Antibody mutants against a Chloroflexota nucleotidyltransferase domain

At the centre of this site sat a phenylalanine, one of an adjacent pair on a helix, with lysines and glutamates nearby. It belonged to our target, a nucleotidyltransferase domain-containing protein from Chloroflexota, and the binder was an antibody Fv. All structures and effects here were computed, and none was confirmed by experiment.

The target sequence: MVSIDSNVAPRGLPPVAETLPAAIETIVRALNPQKIILFGSYACGEPTPDSDVDLLIVWDTDLPKRERVVAVSLLLYPRPFPVDIIVKTPRELEEELPHNFFLREIVSKGVVLYERR

The starting Fv: VH: QVQLVESGGGVVQPGRSLRLSCAASGFTFSAYDMHWVRQTTGKGLEWVAIILRDGDKKYYADSVKGRLTISRDNSKNTLYLQMNSLRVEDTALYYCARDLHRSPSYYISFAIWGQGTMVTVSS VL: DIQMTQSPSTLSASVGDRVTITCRASQSSSDYVAWYQQKPGKAPNLLIYKDDILHSGVPSRFSGSGSGTEFTLTISSLQPDDFATYYCQQESPPLTFGQGTRVEIK

The predicted pose of the binder on its target:
Amino acid sequence: MVSIDSNVAPRGLPPVAETLPAAIETIVRALNPQKIILFGSYACGEPTPDSDVDLLIVWDTDLPKRERVVAVSLLLYPRPFPVDIIVKTPRELEEELPHNFFLREIVSKGVVLYERR
Amino acid sequence: QVQLVESGGGVVQPGRSLRLSCAASGFTFSAYDMHWVRQTTGKGLEWVAIILRDGDKKYYADSVKGRLTISRDNSKNTLYLQMNSLRVEDTALYYCARDLHRSPSYYISFAIWGQGTMVTVSS
Amino acid sequence: DIQMTQSPSTLSASVGDRVTITCRASQSSSDYVAWYQQKPGKAPNLLIYKDDILHSGVPSRFSGSGSGTEFTLTISSLQPDDFATYYCQQESPPLTFGQGTRVEIK
């Protein structure tokens, strides 16, 4: 079981370590993505109560780019924590990695929360 | 108010060095990733480099890797660009630019720019 | 390398005209585009980010859209203050700018 070691809680909400597993399971059950990677401050160890939970979701979908984020956001309503969502298809990920240094950072140093077998 | 002011430009021969500075004021400098963007005479904007808010990570355009070094001093609200082994094609107006949003920001647009400092590399 | 190609390179228009500038990404992996206005002797000024979100203080006659690899900036009724050069910029690294479109008086 992958867990984050963070007692940081958004204002008026439980610690992210307590709510993140259920949020990931909700996304996985609804979308059947290829992979979910945690990045940003919750992955690198300096989150604050104001920090977003930053998620990269690798999901093979035909939805337009904006509609992907909306789909994930609706699954997480009411939001258990502030969240920032990036959605890439497997093809987009492959095409962008050579040129997108942020995306390379996420893939190389992010915490894999879920990966389809 | 919110302001970025570049300095340190000048005329130099190829192979020489310059150090550019960018003084920031009117915002929490340490909360933002900072960039250098350059513009050649007559047109072209080209992104040059980024340094993340706490200075740990830096990324460069391929055209400048190994020659230019971005750095910051958050205690002085100052961004730097050390330019070594300068080439004629590095001749440009160099802008300091701030991201629109606080770090981390994974989609980048530049809401705040300085007026630029001119670097001319010629024999 | 990702390229952003703007068209047209130069556009002549009159006050009141509807102006459309296009920007095309060389790869489908580009998510969002920002748009900038630049006047001679000044730094670029952010107009639009994430394809269609107006930056604070930008007049509502400016709008943007994006679909696939093609992105547009539209000025619904050109004003005298709008004669300038316009740039698109890919918001994902490597943060590539288009070559610019100069809008001048017809």

Binder residues are marked HC or LC, for heavy or light chain, and unmarked residues are the target's. Numbering is sequential along each chain and follows no antibody scheme. Each mutant was made from, and compared with, the best design so far, which we call the parent.

At the start, the central Phe102 lay against HC Ile50, HC Leu52, HC Tyr106, HC Ile108 and LC Pro93. Acidic light-chain residues paired with Arg66 and Lys88.

With LC Ser28→Arg/Asp31→Glu/Asp52→Lys, predicted binding fell below the parent's. In CDR-L1, LC Arg28 lost the serine's hydrogen bond to Glu95, while LC Glu31 kept the salt bridge to Lys88. In CDR-L2, LC Lys52 put a positive charge beside Arg66, formerly a salt-bridge partner. That repulsion was a plausible cause, though it was not tested alone.

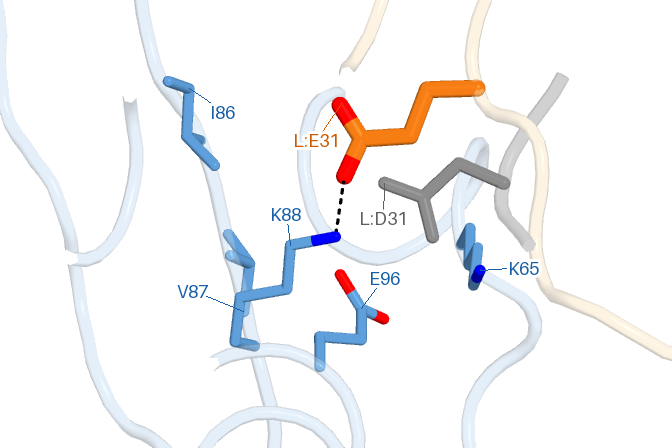
LC Asp31→Glu near Lys65, Lys88 and Glu96, with the old side chain gray, the new one orange and target residues blue. Each close-up shows one of several predicted models, with close polar atoms joined by dashes; some don't hold up in repeat predictions, and the text doesn't count them.

Introducing LC Ser29→Thr left the predicted affinity about the same. Both small hydroxyl side chains rested against Glu96, so the added methyl seemed to offer little, and the parent stayed.

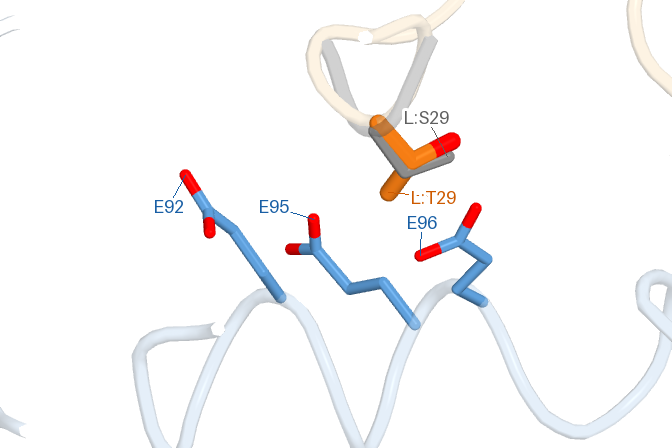
LC Ser29→Thr beside Glu92, Glu95 and Glu96.

Grafting LC Asp31→Glu/Asp52→Gln/Pro94→Ser onto the parent loosened its modelled grip. LC Glu31 still paired with Lys88, but neutral LC Gln52 gave up Arg66, LC Ser94 left His99, and the pose shifted. Those losses may have outweighed the new contacts elsewhere.

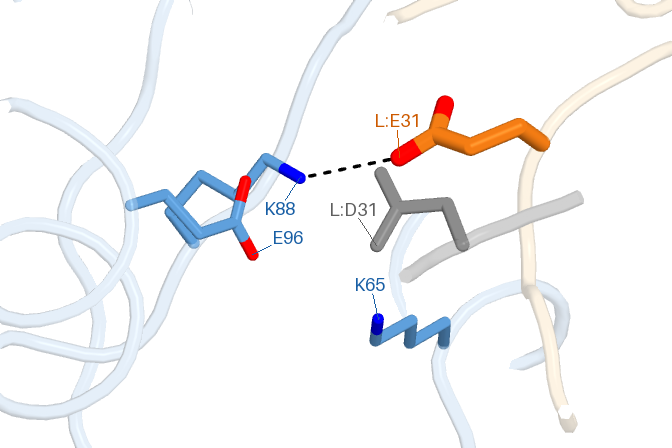
LC Asp31→Glu with Lys65, Lys88 and Glu96.

With HC Lys57→Glu, predicted binding was essentially flat. This CDR-H2 position faced opposite charges: lysine paired with Glu105 but sat near Lys109, and glutamate did the reverse. Either charge apparently bought an attraction at the price of a repulsion. We kept the parent.

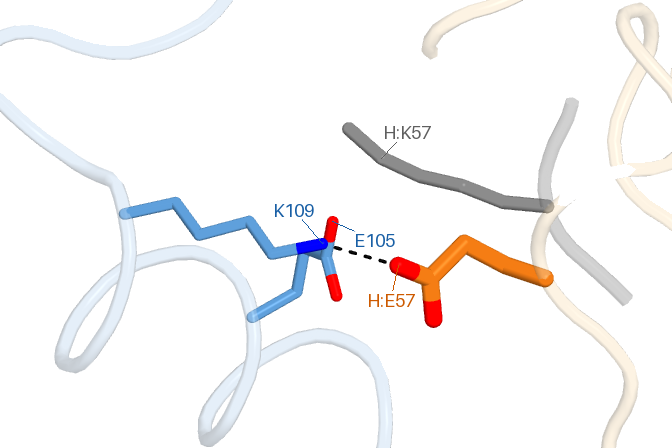
HC Lys57→Glu near Glu105 and Lys109.

Introducing HC Leu52→Arg/Lys57→Ser with LC Asp31→Trp raised the predicted affinity, making this the new parent. HC Arg52 still leaned on Phe102 and took over the Glu105 salt bridge, while HC Ser57 removed the charge beside Lys109. Arginine can suit such a boundary, having a long stem for packing and a charged tip. LC Trp31 traded its salt bridge for packing on Lys65, Arg68 and Lys88 and hydrogen bonds to Lys65 and Glu96. No single mutation could take the credit.

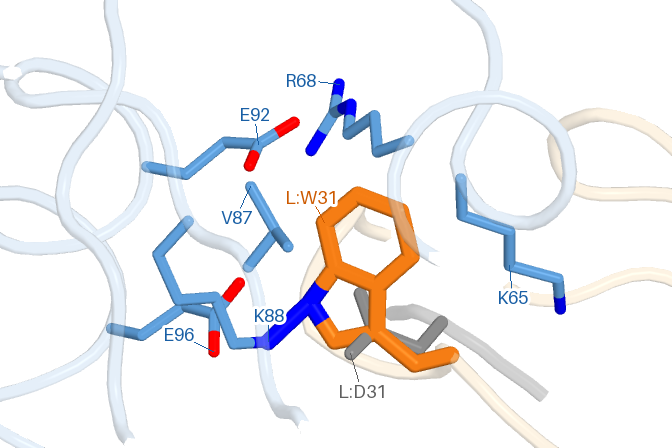
LC Asp31→Trp among Lys65, Arg68, Lys88 and Glu96.

Adding HC Ser105→Arg with LC Ser28→Val/Ser92→Asp left the modelled grip about where it was, so the parent stood. HC Arg105 formed a salt bridge with the target's Asp52, and LC Asp92 with Lys88, while LC Val28 made no lasting contact. LC Asp92 also approached Glu96, and LC Trp31 lost its bond to that residue, perhaps cancelling the gains.

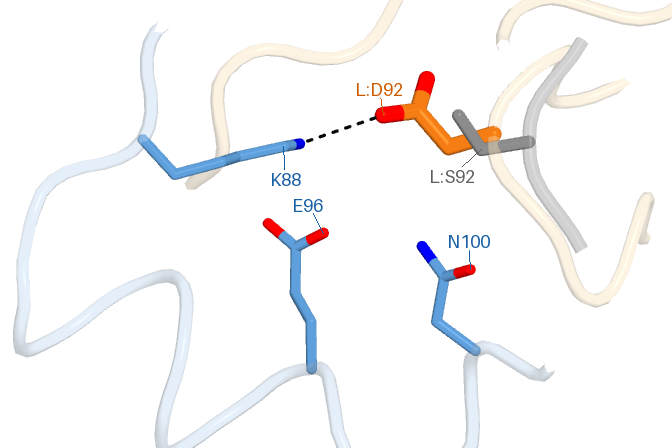
LC Ser92→Asp with Lys88, Glu96 and Asn100.

With HC Ile50→Asp/Arg52→Leu and LC Asp52→Glu, predicted binding dropped sharply. No reliable pose emerged, so the contacts could not be read. The starting design had accommodated HC Leu52, which cast suspicion on HC Asp50: a carboxylate is costly to bury against a phenylalanine.

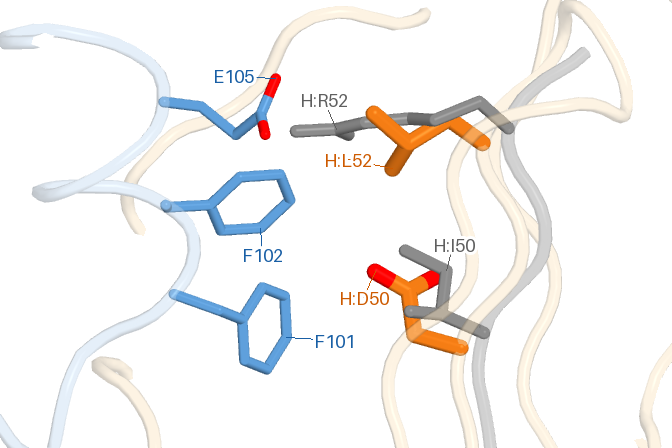
HC Ile50→Asp/Arg52→Leu with Phe101, Phe102 and Glu105.

Introducing HC Ile108→Lys with LC Ser29→Thr/Pro94→Tyr greatly lowered the predicted affinity. HC Lys108, in CDR-H3, still met Phe102 but brought a charge into that nonpolar cluster. LC Thr29 came off Glu96, and LC Tyr94, like the proline, only grazed His99. The pose moved, and LC Trp31 lost its hydrogen bonds. Since the threonine had been harmless earlier, the other mutations were likelier causes.

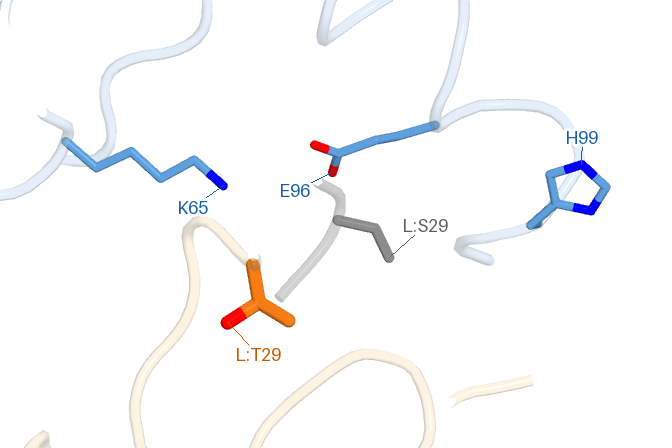
LC Ser29→Thr with Lys65, Glu96 and His99.

Grafting on HC Arg52→Leu with LC Pro93→Leu loosened the modelled grip severely. HC Leu52 held neither Glu105 nor Phe102. In CDR-L3, the proline had fitted against Asn100, Phe101 and Phe102, whereas leucine reached only Phe101. Being hydrophobic did not seem to be enough there.

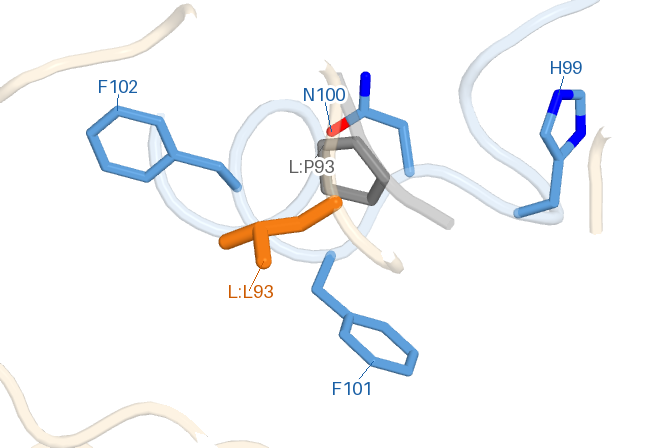
LC Pro93→Leu beside Asn100, Phe101 and Phe102.

With HC Arg52→Lys and LC Pro93→Gly, predicted binding went down. Lysine kept the charge, yet lost the Glu105 salt bridge and merely brushed Phe102. Glycine, lacking proline's ring and rigidity, skimmed His99, Asn100 and Phe101. Both shape and charge probably mattered in this region.

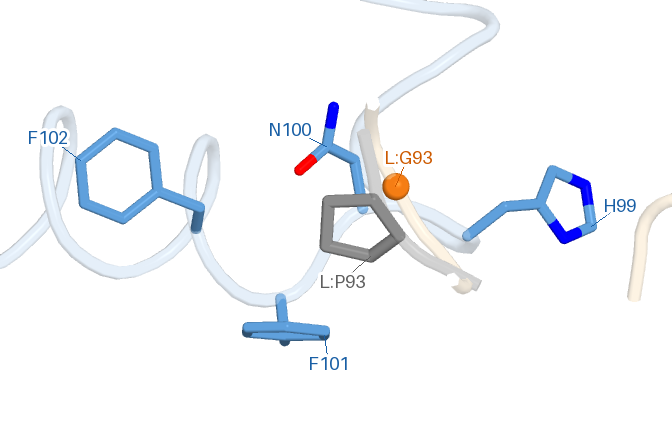
LC Pro93→Gly beside His99, Asn100, Phe101 and Phe102.

Introducing LC Tyr32→Leu lowered the predicted affinity. The tyrosine had made only glancing contact with Lys65 and Val69, and the leucine did likewise with Arg66. The contacts did not explain this loss.

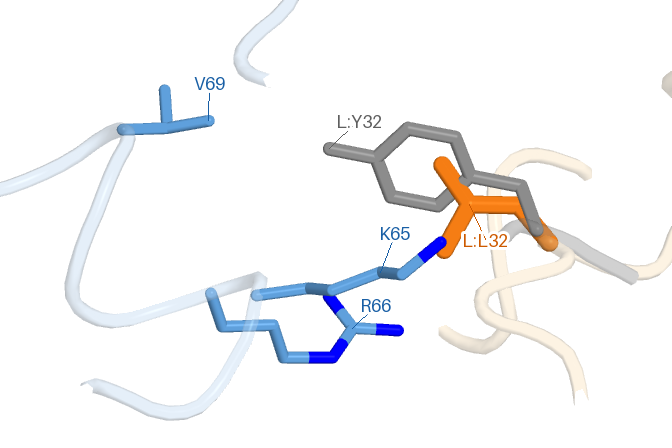
LC Tyr32→Leu near Lys65, Arg66 and Val69.

Grafting HC Ile50→Val onto the parent tightened its modelled grip, and the mutation was carried forward. Isoleucine had packed on Phe102 in the parent, whereas valine, one carbon smaller, met both Phe101 and Phe102. Hydrogen bonds also appeared from HC Ser57 to Lys109 and from HC Tyr106 to Glu105, although LC Trp31 lost its bond to Glu96. The smaller nonpolar side chain may have let the helix seat more closely.

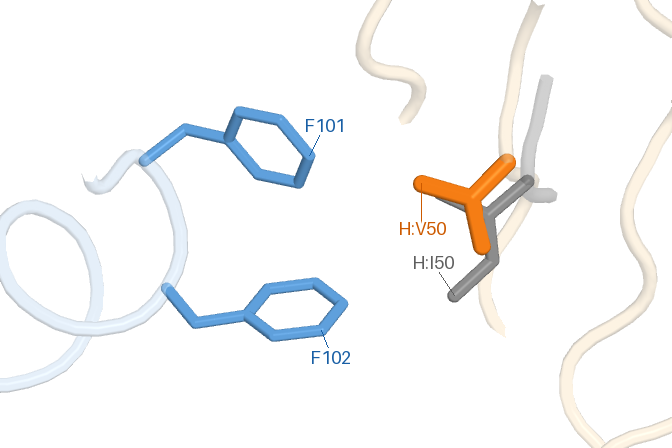
HC Ile50→Val against Phe101 and Phe102.

With HC Pro104→Leu and LC Asp52→Glu/Pro93→Asp, predicted binding fell steeply. HC Leu104 gained packing on Gly40, but LC Glu52 lost the Arg66 salt bridge despite keeping its charge. LC Asp93 hydrogen-bonded to the Phe101 backbone, yet lost Phe102, as did HC Val50 and HC Tyr59. Weaker enclosure of that ring was a likely contributor.

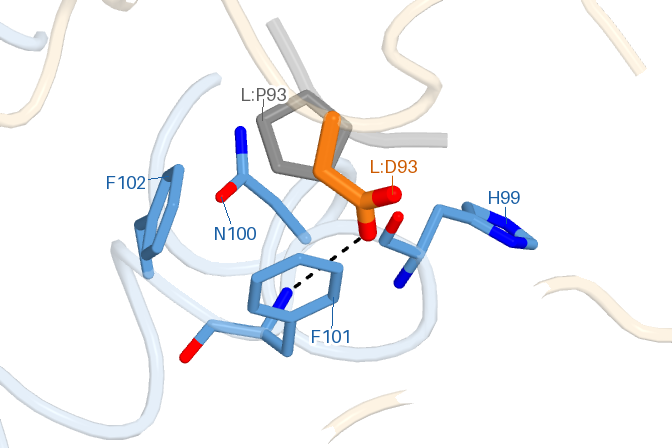
LC Pro93→Asp beside Asn100, Phe101 and Phe102.

Introducing LC Ser30→Val/Trp31→Asp raised the predicted affinity and gave us a new parent. LC Val30 surrendered a hydrogen bond to Lys88 and only brushed Lys65. But the pose shifted, and the restored LC Asp31 bridged both lysines, a natural setting for a carboxylate. HC Tyr106 also gained Asn100 and Leu103, while losing its bond to Glu105.

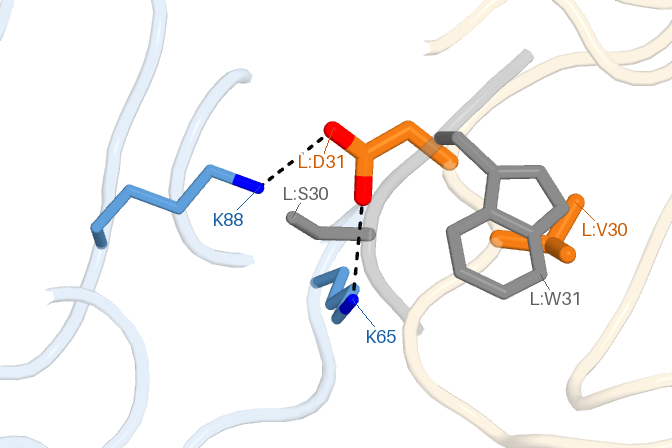
LC Ser30→Val/Trp31→Asp with Lys65 and Lys88, the old binder laid onto the new pose.

Putting LC Asp31→Trp back onto this parent loosened its modelled grip. Tryptophan packed on Lys65 and Val87 but could form no salt bridges, and HC Tyr106 lost Ile86, Asn100 and Leu103. This single mutation showed that aspartate was favored here, at least beside LC Val30. It also hinted that tryptophan's earlier success had owed more to the accompanying heavy-chain mutations.

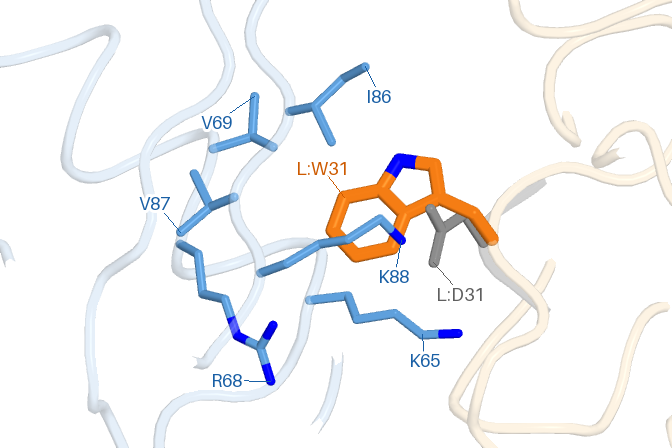
LC Asp31→Trp near Lys65, Ile86, Val87 and Lys88.

With HC Arg52→Ser and LC Ser28→Gly/Asp31→Asn, predicted binding was far lower. HC Ser52 touched Phe101 but lost Phe102 and Glu105. LC Gly28 dropped a backbone hydrogen bond to Lys65, and uncharged LC Asn31 held neither lysine. The pose shifted, plausibly because both chains had lost their charged anchors together.

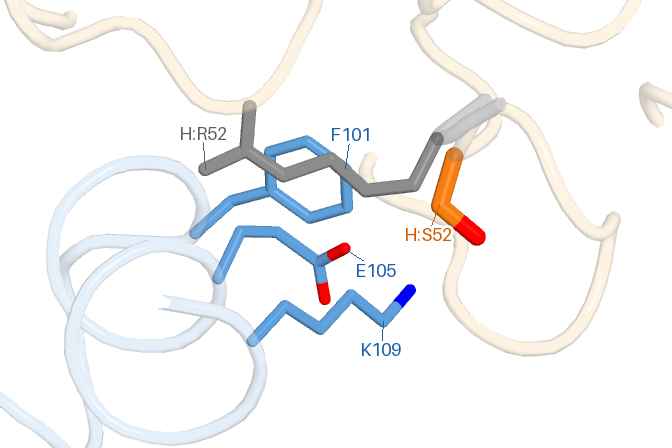
HC Arg52→Ser with Phe101, Glu105 and Lys109, the old binder laid onto the new pose.

The best design overall therefore carried HC Ile50→Val/Leu52→Arg/Lys57→Ser and LC Ser30→Val, with LC Asp31 as it began. Its interface was confidently modelled, and it was predicted to bind far better than the starting Fv.

Its sequence: VH: QVQLVESGGGVVQPGRSLRLSCAASGFTFSAYDMHWVRQTTGKGLEWVAVIRRDGDSKYYADSVKGRLTISRDNSKNTLYLQMNSLRVEDTALYYCARDLHRSPSYYISFAIWGQGTMVTVSS VL: DIQMTQSPSTLSASVGDRVTITCRASQSSVDYVAWYQQKPGKAPNLLIYKDDILHSGVPSRFSGSGSGTEFTLTISSLQPDDFATYYCQQESPPLTFGQGTRVEIK

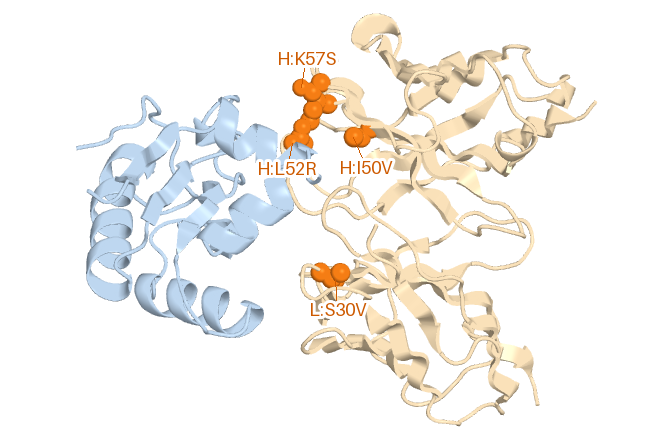
The whole final complex, with the target pale blue, the binder pale orange and side chains that differ from the start as orange spheres.

So what did this target want? The predictions favored a close, largely nonpolar fit around Phe101 and Phe102: a small branched side chain at HC 50, proline at LC 93, and the retained HC Trp47, HC Tyr59, HC Tyr106 and HC Ile108. At the edge of that cluster, they favored arginine at HC 52, reaching both Phe102 and Glu105, with a small neutral hydrogen-bonding residue at HC 57. On the light-chain side, they favored aspartate at LC 31 between Lys65 and Lys88, the original tyrosine at LC 32, and the CDR-L2 aspartates near Arg66.

Mutants fared worse in the predictions when they put charge at HC 50 or HC 108, replaced LC Pro93, HC Arg52 or LC Asp52, or removed the charge at LC 31 once it bridged both lysines. Most of those mutations came in groups, so their individual costs remained uncertain. Extra salt bridges brought no predicted gain when they came with a like charge next door.